Student: What surface does this 65-residue minibinder cover on its target, a PH domain-containing protein from Xanthomonas?

The target sequence is: MDTQNHEWMQAVTDALSDLLAARVAQATLLEAMLVSHPEPAALRKAWDELSSQRIAVVAQNKATAQVERPMDGYTLEQFQAWEEKFRRYFPRDLNASSDDAPG

The starting binder is: MTEIQIFLITLISKTQSAIDQFEERKEYKKKNYKGKRRDRAVEFLQDEIDVFEFLKSQFEEALNS

Structure prediction before any mutation:
């Protein structure tokens, strides 16, 4: 077919394939961390700190921008989605051991 | 079939391959593990499947437009 279209489509296909493979590898690392982490509370705390820093950067960029920044919206949605996931994976409230009566 | 249709079908197939890997892994965890750590792994794997399913659906929508 058109050589230029073939080259363009092949480049996009290769880039997507690389990103999909990278995401699978990253998901494998994330799963390993989620199920084997020796201190889940520390993991949650690190997430809270790092995600808050990134959210603050996005908010600062939006406050100083004179034009809409659509990628900022996508970024915030992703952080919200991950916060909801972490809440399900690692509840902050200690409910399972919460019948921890003094004595 | 047009070049664009073949391209979109290829992207769908690659995305489905990732979904299939996570589905097999999820089922393996459900069958071979127990407890809260297993439940967390299964929930995580399902969340990842949902991400790839959404991506696949966007390619499918473009193919059918």
């Amino acid at each position: 077919m058109d050589t230029q279209n073939h080259e363009w489509m092949q480049a996009v296909t290769d880039a997507l394939s690389d990103l999909l493979a990278a995401r699978v590898a990253q998901a494998t690392l994330l799963e390993a961390m989620l199920v084997s982490h020796p201190e889940p509370a520390a993991l949650r705390k690190a997430w809270d700190e790092l995600s808050s820093q990134r959210i603050a950067v996005v908010a600062q960029n939006k406050a100083t921008a004179q034009v809409e920044r659509p990628m900022d919206g996508y970024t915030l949605e992703q952080f919200q989605a991950w916060e909801e996931k972490f809440r399900r994976y690692f509840p902050r409230d200690l409910n399972a051991s919460s019948d921890d009566a003094p004595g | 079939m047009t070049e664009i249709q073949i391209f979109l079908i290829t992207l769908i197939s690659k995305t489905q391959s990732a979904i299939d890997q996570f589905e097999e892994r999820k089922e393996y965890k459900k069958k071979n593990y127990k407890g809260k750590r297993r439940d967390r792994a299964v929930e995580f794997l399902q969340d990842e499947i949902d991400v790839f399913e959404f991506l696949k659906s966007q390619f499918e929508e473009a193919l059918n437009s």

Tutor: Its two helices cover a largely helical surface, where hydrophobic side chains lie among charged ones. All structures and outcomes here come from computation, not experiment. Each candidate edits the best binder so far, the parent sequence.

Student: Binder F7 touches target M9 and V12, L11 touches target T13 and L16, and R25 bonds with target T28 and E31. How does F7M with L11Y and R25H stack up against the parent sequence?

Tutor: Behind it in predicted binding. No reliable pose emerges, so contacts cannot explain why.

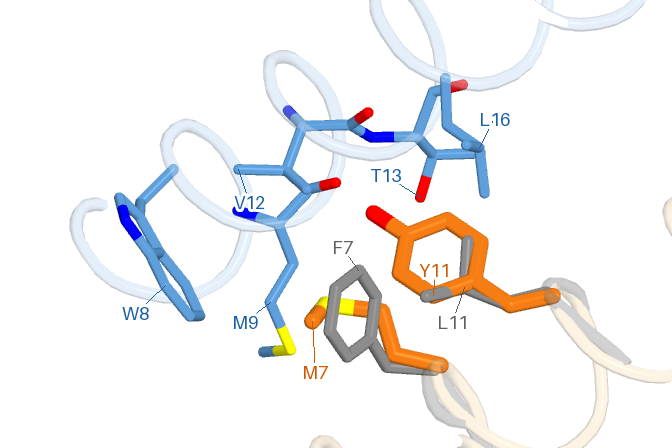
F7M and L11Y overlaid on the earlier pose near target M9, V12, T13 and L16, with old side chains gray, new ones orange and target residues blue. Each close-up shows one of several predicted models, with close polar atoms joined by dashes; only those that persist from model to model count as bonds in the text.

Student: Binder K14 rests on target T13, while R37 grazes target V35, S36 and H37. Would K14I with R37Y bind more weakly or more strongly?

Tutor: Neither, by prediction. I14 meets target S17 and Y37 rests on target V35, without evident benefit.

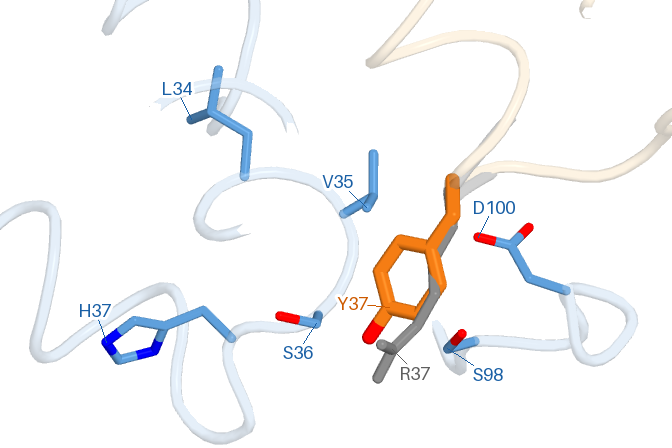
R37Y near target V35, S36 and H37.

Student: Binder L11 touches target T13 and L16. R40 lies against target L34, Y89 and F90, hydrogen-bonding to the backbone of the first two. True or false: L11I with R40L boosts affinity.

Tutor: True, predicted affinity rises, and both edits carry forward. I11 keeps the same partners, while L40 gives up the hydrogen bonds and nestles against target L34, V35, Y89 and F90. That hydrophobic patch plausibly prefers leucine to a charged side chain, though this candidate cannot separate the edits.

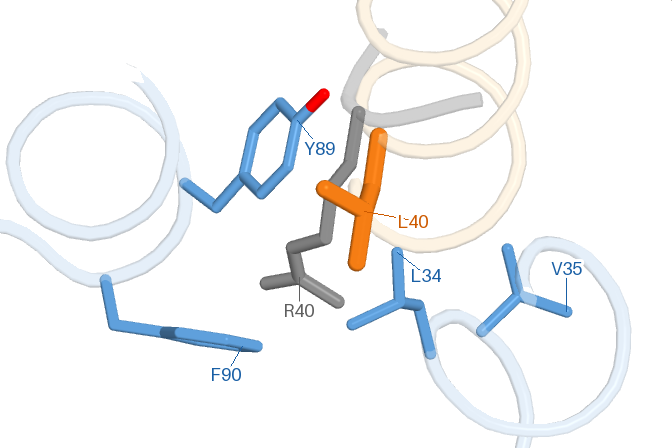
R40L beside target L34, V35, Y89 and F90.

Student: Binder V51 just reaches target K85. Is binding preserved, improved or reduced following V51Y?

Tutor: Improved in the model, so it joins the parent sequence. Y51 only brushes target R23 and Q78. The larger ring may fill spare room, but these contacts explain little.

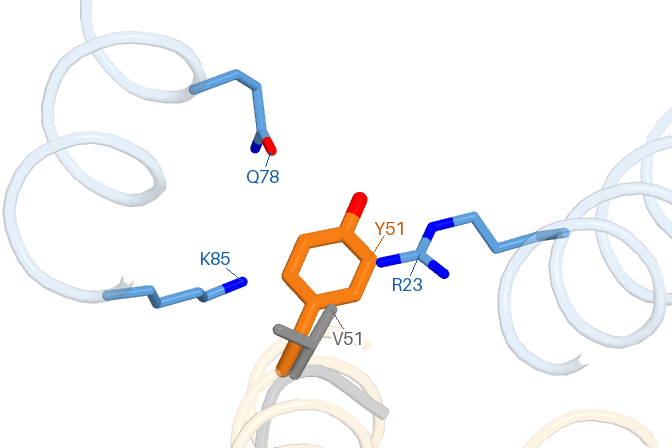
V51Y near target R23, Q78 and K85.

Student: Binder I11 touches target T13 and L16, and T15 skims target L20. Is I11L with T15V an improvement or a regression?

Tutor: Neither; predicted binding is on par. L11 keeps those partners, and V15 grazes target L16 and L20. Position 11 seems to accept either isomer, hinting that R40L mattered more earlier.

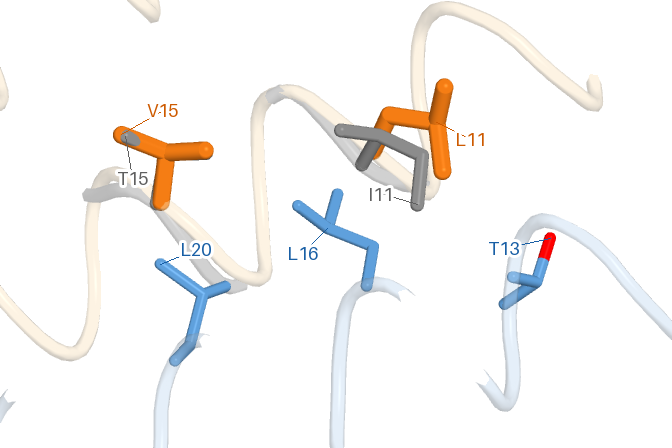
I11L and T15V beside target T13, L16 and L20.

Student: Binder F22 lies on target V24 and A27. Is binding better after F22L, paired with T15V near target L20?

Tutor: Not better; it is computed as unchanged. V15 settles against target L20, while the smaller L22 scarcely reaches the ring's former partners.

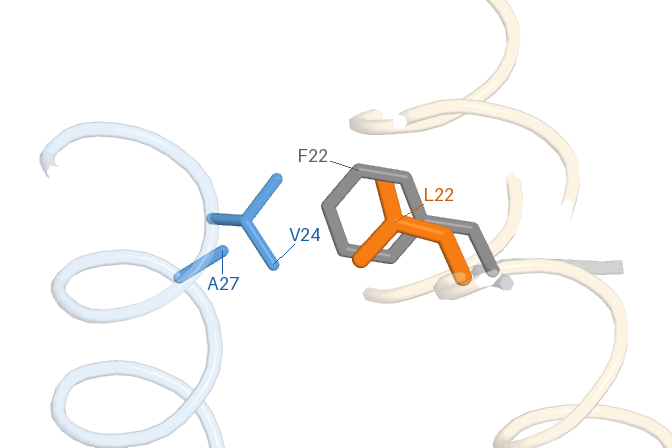
F22L near target V24 and A27.

Student: Binder D47 touches target K85, forms a salt bridge with target R88 and hydrogen-bonds to target Y89. How does D47A compare with the parent sequence?

Tutor: Far behind in predicted binding, with no dependable pose. Alanine can make neither polar bond, so it probably removes an anchor.

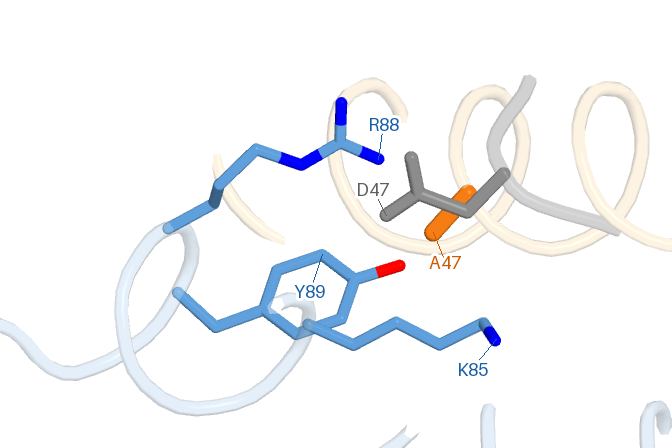
D47A with target K85, R88 and Y89.

Student: Would T15V alone, replacing the threonine that skims target L20, weaken or strengthen binding?

Tutor: Probably neither; the predictions are roughly equal. Valine sits more closely against target L20, a sensible hydrophobic match that apparently adds little.

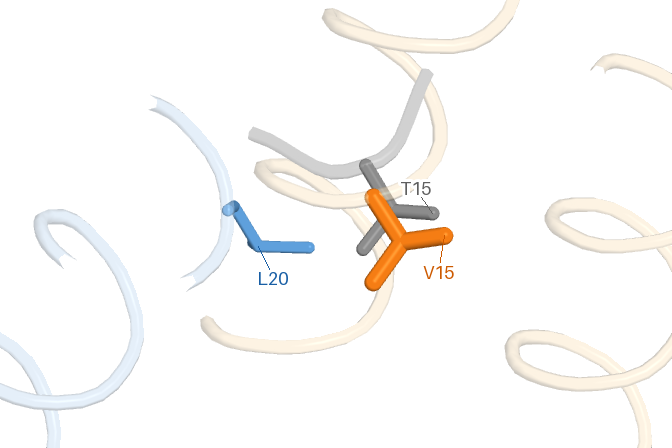
T15V beside target L20.

Student: Binder E43 pairs with target R88 and leans on target Y89. True or false: E43A raises affinity.

Tutor: False; modelled affinity stays level. A43 loses the salt bridge and only brushes target Y89. Perhaps that bridge is dispensable because binder D47 also pairs with target R88.

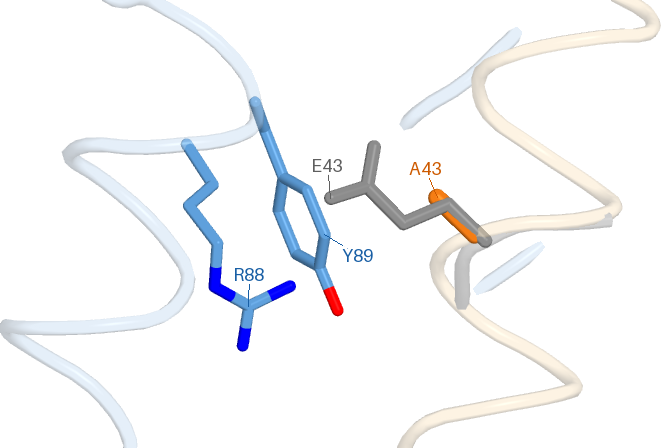
E43A near target R88 and Y89.

Student: Binder F22 covers target V24 and A27, R25 pairs with target E31, and R37 hydrogen-bonds to target V35's backbone. Do F22L, R25L and R37Y together preserve, improve or reduce binding?

Tutor: They greatly reduce predicted binding, leaving no trustworthy pose. F22L and R37Y are each tolerated in other candidates, so R25L or the combination may be responsible.

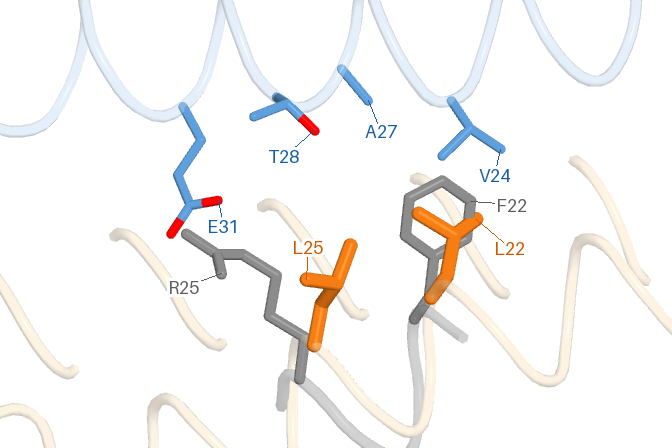
F22L and R25L with target V24, A27, T28 and E31.

Student: Binder R37 bonds to target V35's backbone, and D47 engages target K85, R88 and Y89. Is R37T with D47S an improvement or a regression?

Tutor: A large predicted regression. T37 touches target V35 without the hydrogen bond. S47 retains target K85 and Y89 but loses the salt bridge to target R88. Alongside D47A, this suggests that the negative charge matters, although R37T may contribute.

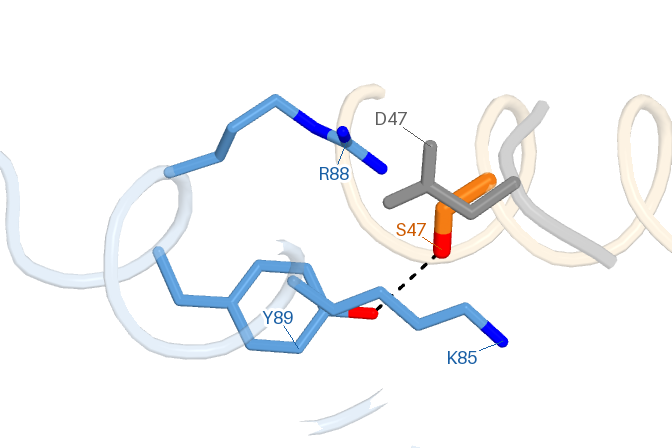
D47S beside target K85, R88 and Y89.

Student: Binder K14 now rests on target S17, and E43 meets target R88 and Y89. Is binding better after K14L with E43D, or not?

Tutor: No, it is predicted to be worse. Both residues keep their partners, salt bridge included, so the contacts leave this unexplained.

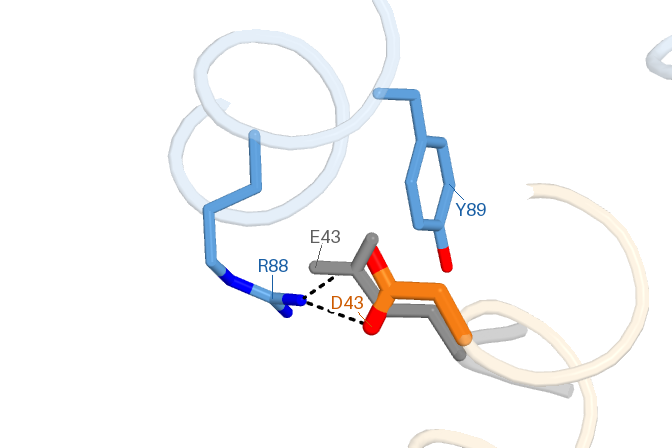
E43D beside target R88 and Y89.

Student: Binder I11 touches target T13 and L16, T15 skims target L20, and F52 presses on target L20, R23 and V24. How do I11L, T15V and F52L together stack up?

Tutor: Ahead in predicted binding, and all three carry forward. L11 keeps its partners, V15 grazes target L16 and L20, and L52 lightly meets target L20 and R23. Since I11L with T15V is level on the same parent sequence, F52L makes the difference here. A smaller side chain may let the helices settle more comfortably.

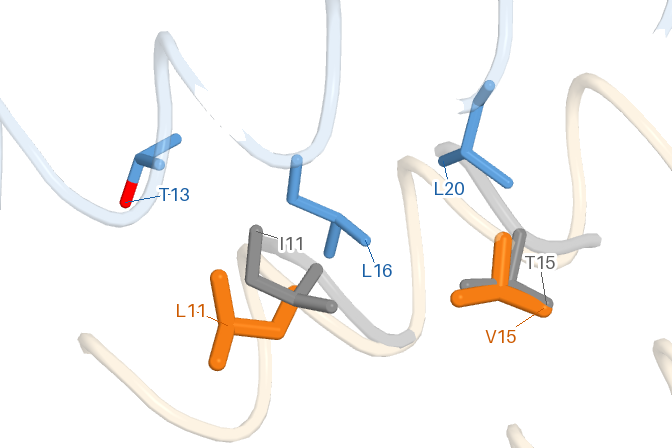
I11L and T15V near target T13, L16 and L20.

Student: Binder K29 lies against target E31 in a salt bridge. Would K29Q bind more weakly or more strongly?

Tutor: It is expected to bind about equally. Q29 hardly reaches target E31, so that charge pair seems to contribute little.

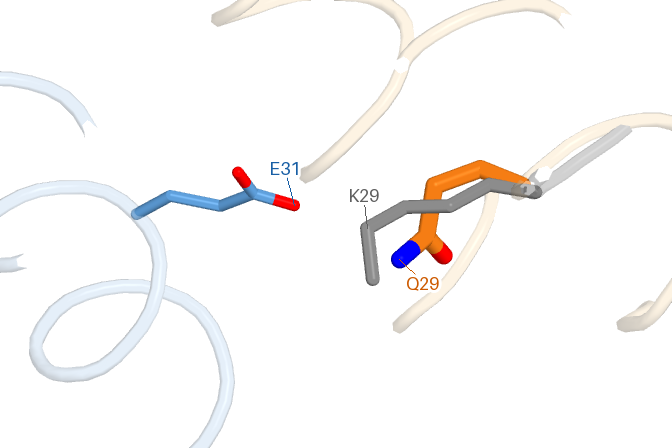
K29Q near target E31.

Student: Binder F44 sits among target A27, L30, E31, L34, W82 and Y89, and L45 touches target E31. True or false: F44I with L45H boosts affinity.

Tutor: False; computed affinity falls sharply. I44 meets target E31, W82 and K85, H45 only skims target E31, and binder D47 loses its bonds to target R88 and Y89. Isoleucine probably cannot fill the ring's pocket, though L45H may share the blame.

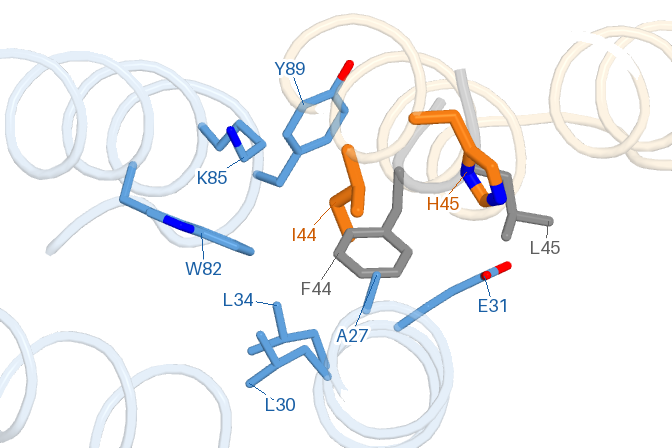
F44I and L45H among target A27, L30, E31, L34, W82 and Y89.

Student: Binder K29 pairs with target E31, and R37 bonds to target V35's backbone. Is binding preserved, improved or reduced following K29L with R37P?

Tutor: Greatly reduced, by prediction. L29 touches target E31 without a salt bridge, and P37 shifts onto target L34, P40 and F90. Proline may distort the binder's second helix, but neither edit is isolated.

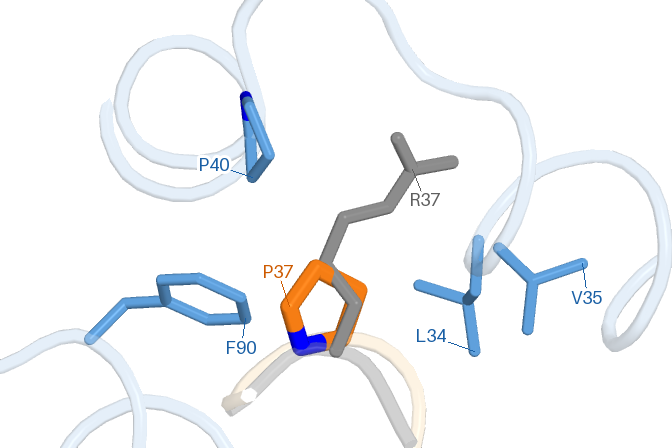
R37P near target L34, V35, P40 and F90, with the old binder overlaid on the new pose.

Student: Binder E3 touches target M9 and sits near the similarly charged target D2, while R25 hydrogen-bonds to target T28. Is E3D with R25P an improvement or a regression?

Tutor: A predicted improvement, and both edits stay. D3 hydrogen-bonds to target H6, and P25 has no lasting target contact. The shorter acid may ease repulsion from target D2, or proline may reshape the first helix; their shares are unknown.

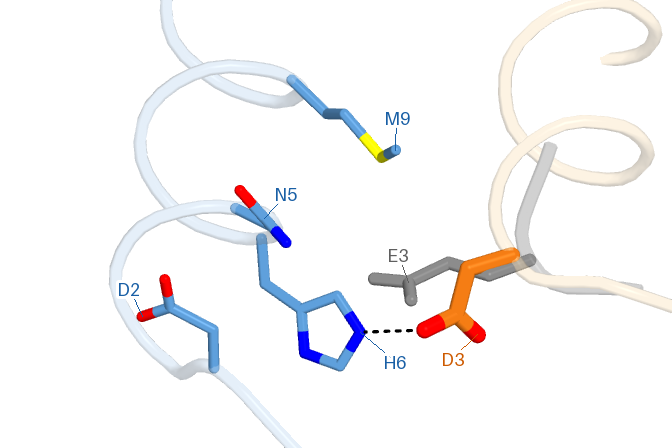
E3D near target D2, N5, H6 and M9.

Student: Which design is best overall?

Tutor: That candidate, predicted to bind far better than the start. It carries E3D, T15V, R25P, R40L, V51Y and F52L.

Its sequence is: MTDIQIFLITLISKVQSAIDQFEEPKEYKKKNYKGKRRDLAVEFLQDEIDYLEFLKSQFEEALNS

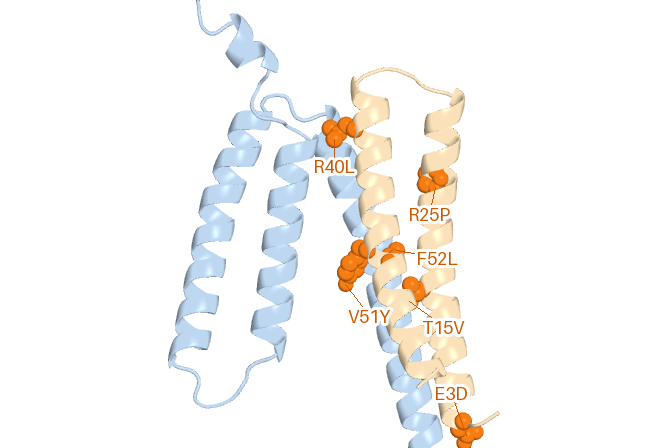
The final complex, with the target pale blue, the binder pale orange and side chains that differ from the start as orange spheres.

Student: What does this target want from a binder?

Tutor: The predictions favor an interface built on the binder's second helix: aromatic F44 in the pocket around target L30, L34 and W82, acidic D47 facing target R88 and Y89, and hydrophobic L40 against target V35 and F90. They also favor tyrosine at binder position 51 and leucine at 52. On the first helix, hydrophobic F7 and L11 cover the target from W8 to L16, and aspartate at 3 with proline at 25 is favored as a pair.

The salt bridges from binder K29 and E43 each appear optional. The predictions argue against removing the charge at 47 and, less certainly because those edits have companions, against losing the ring at 44 or placing proline at 37.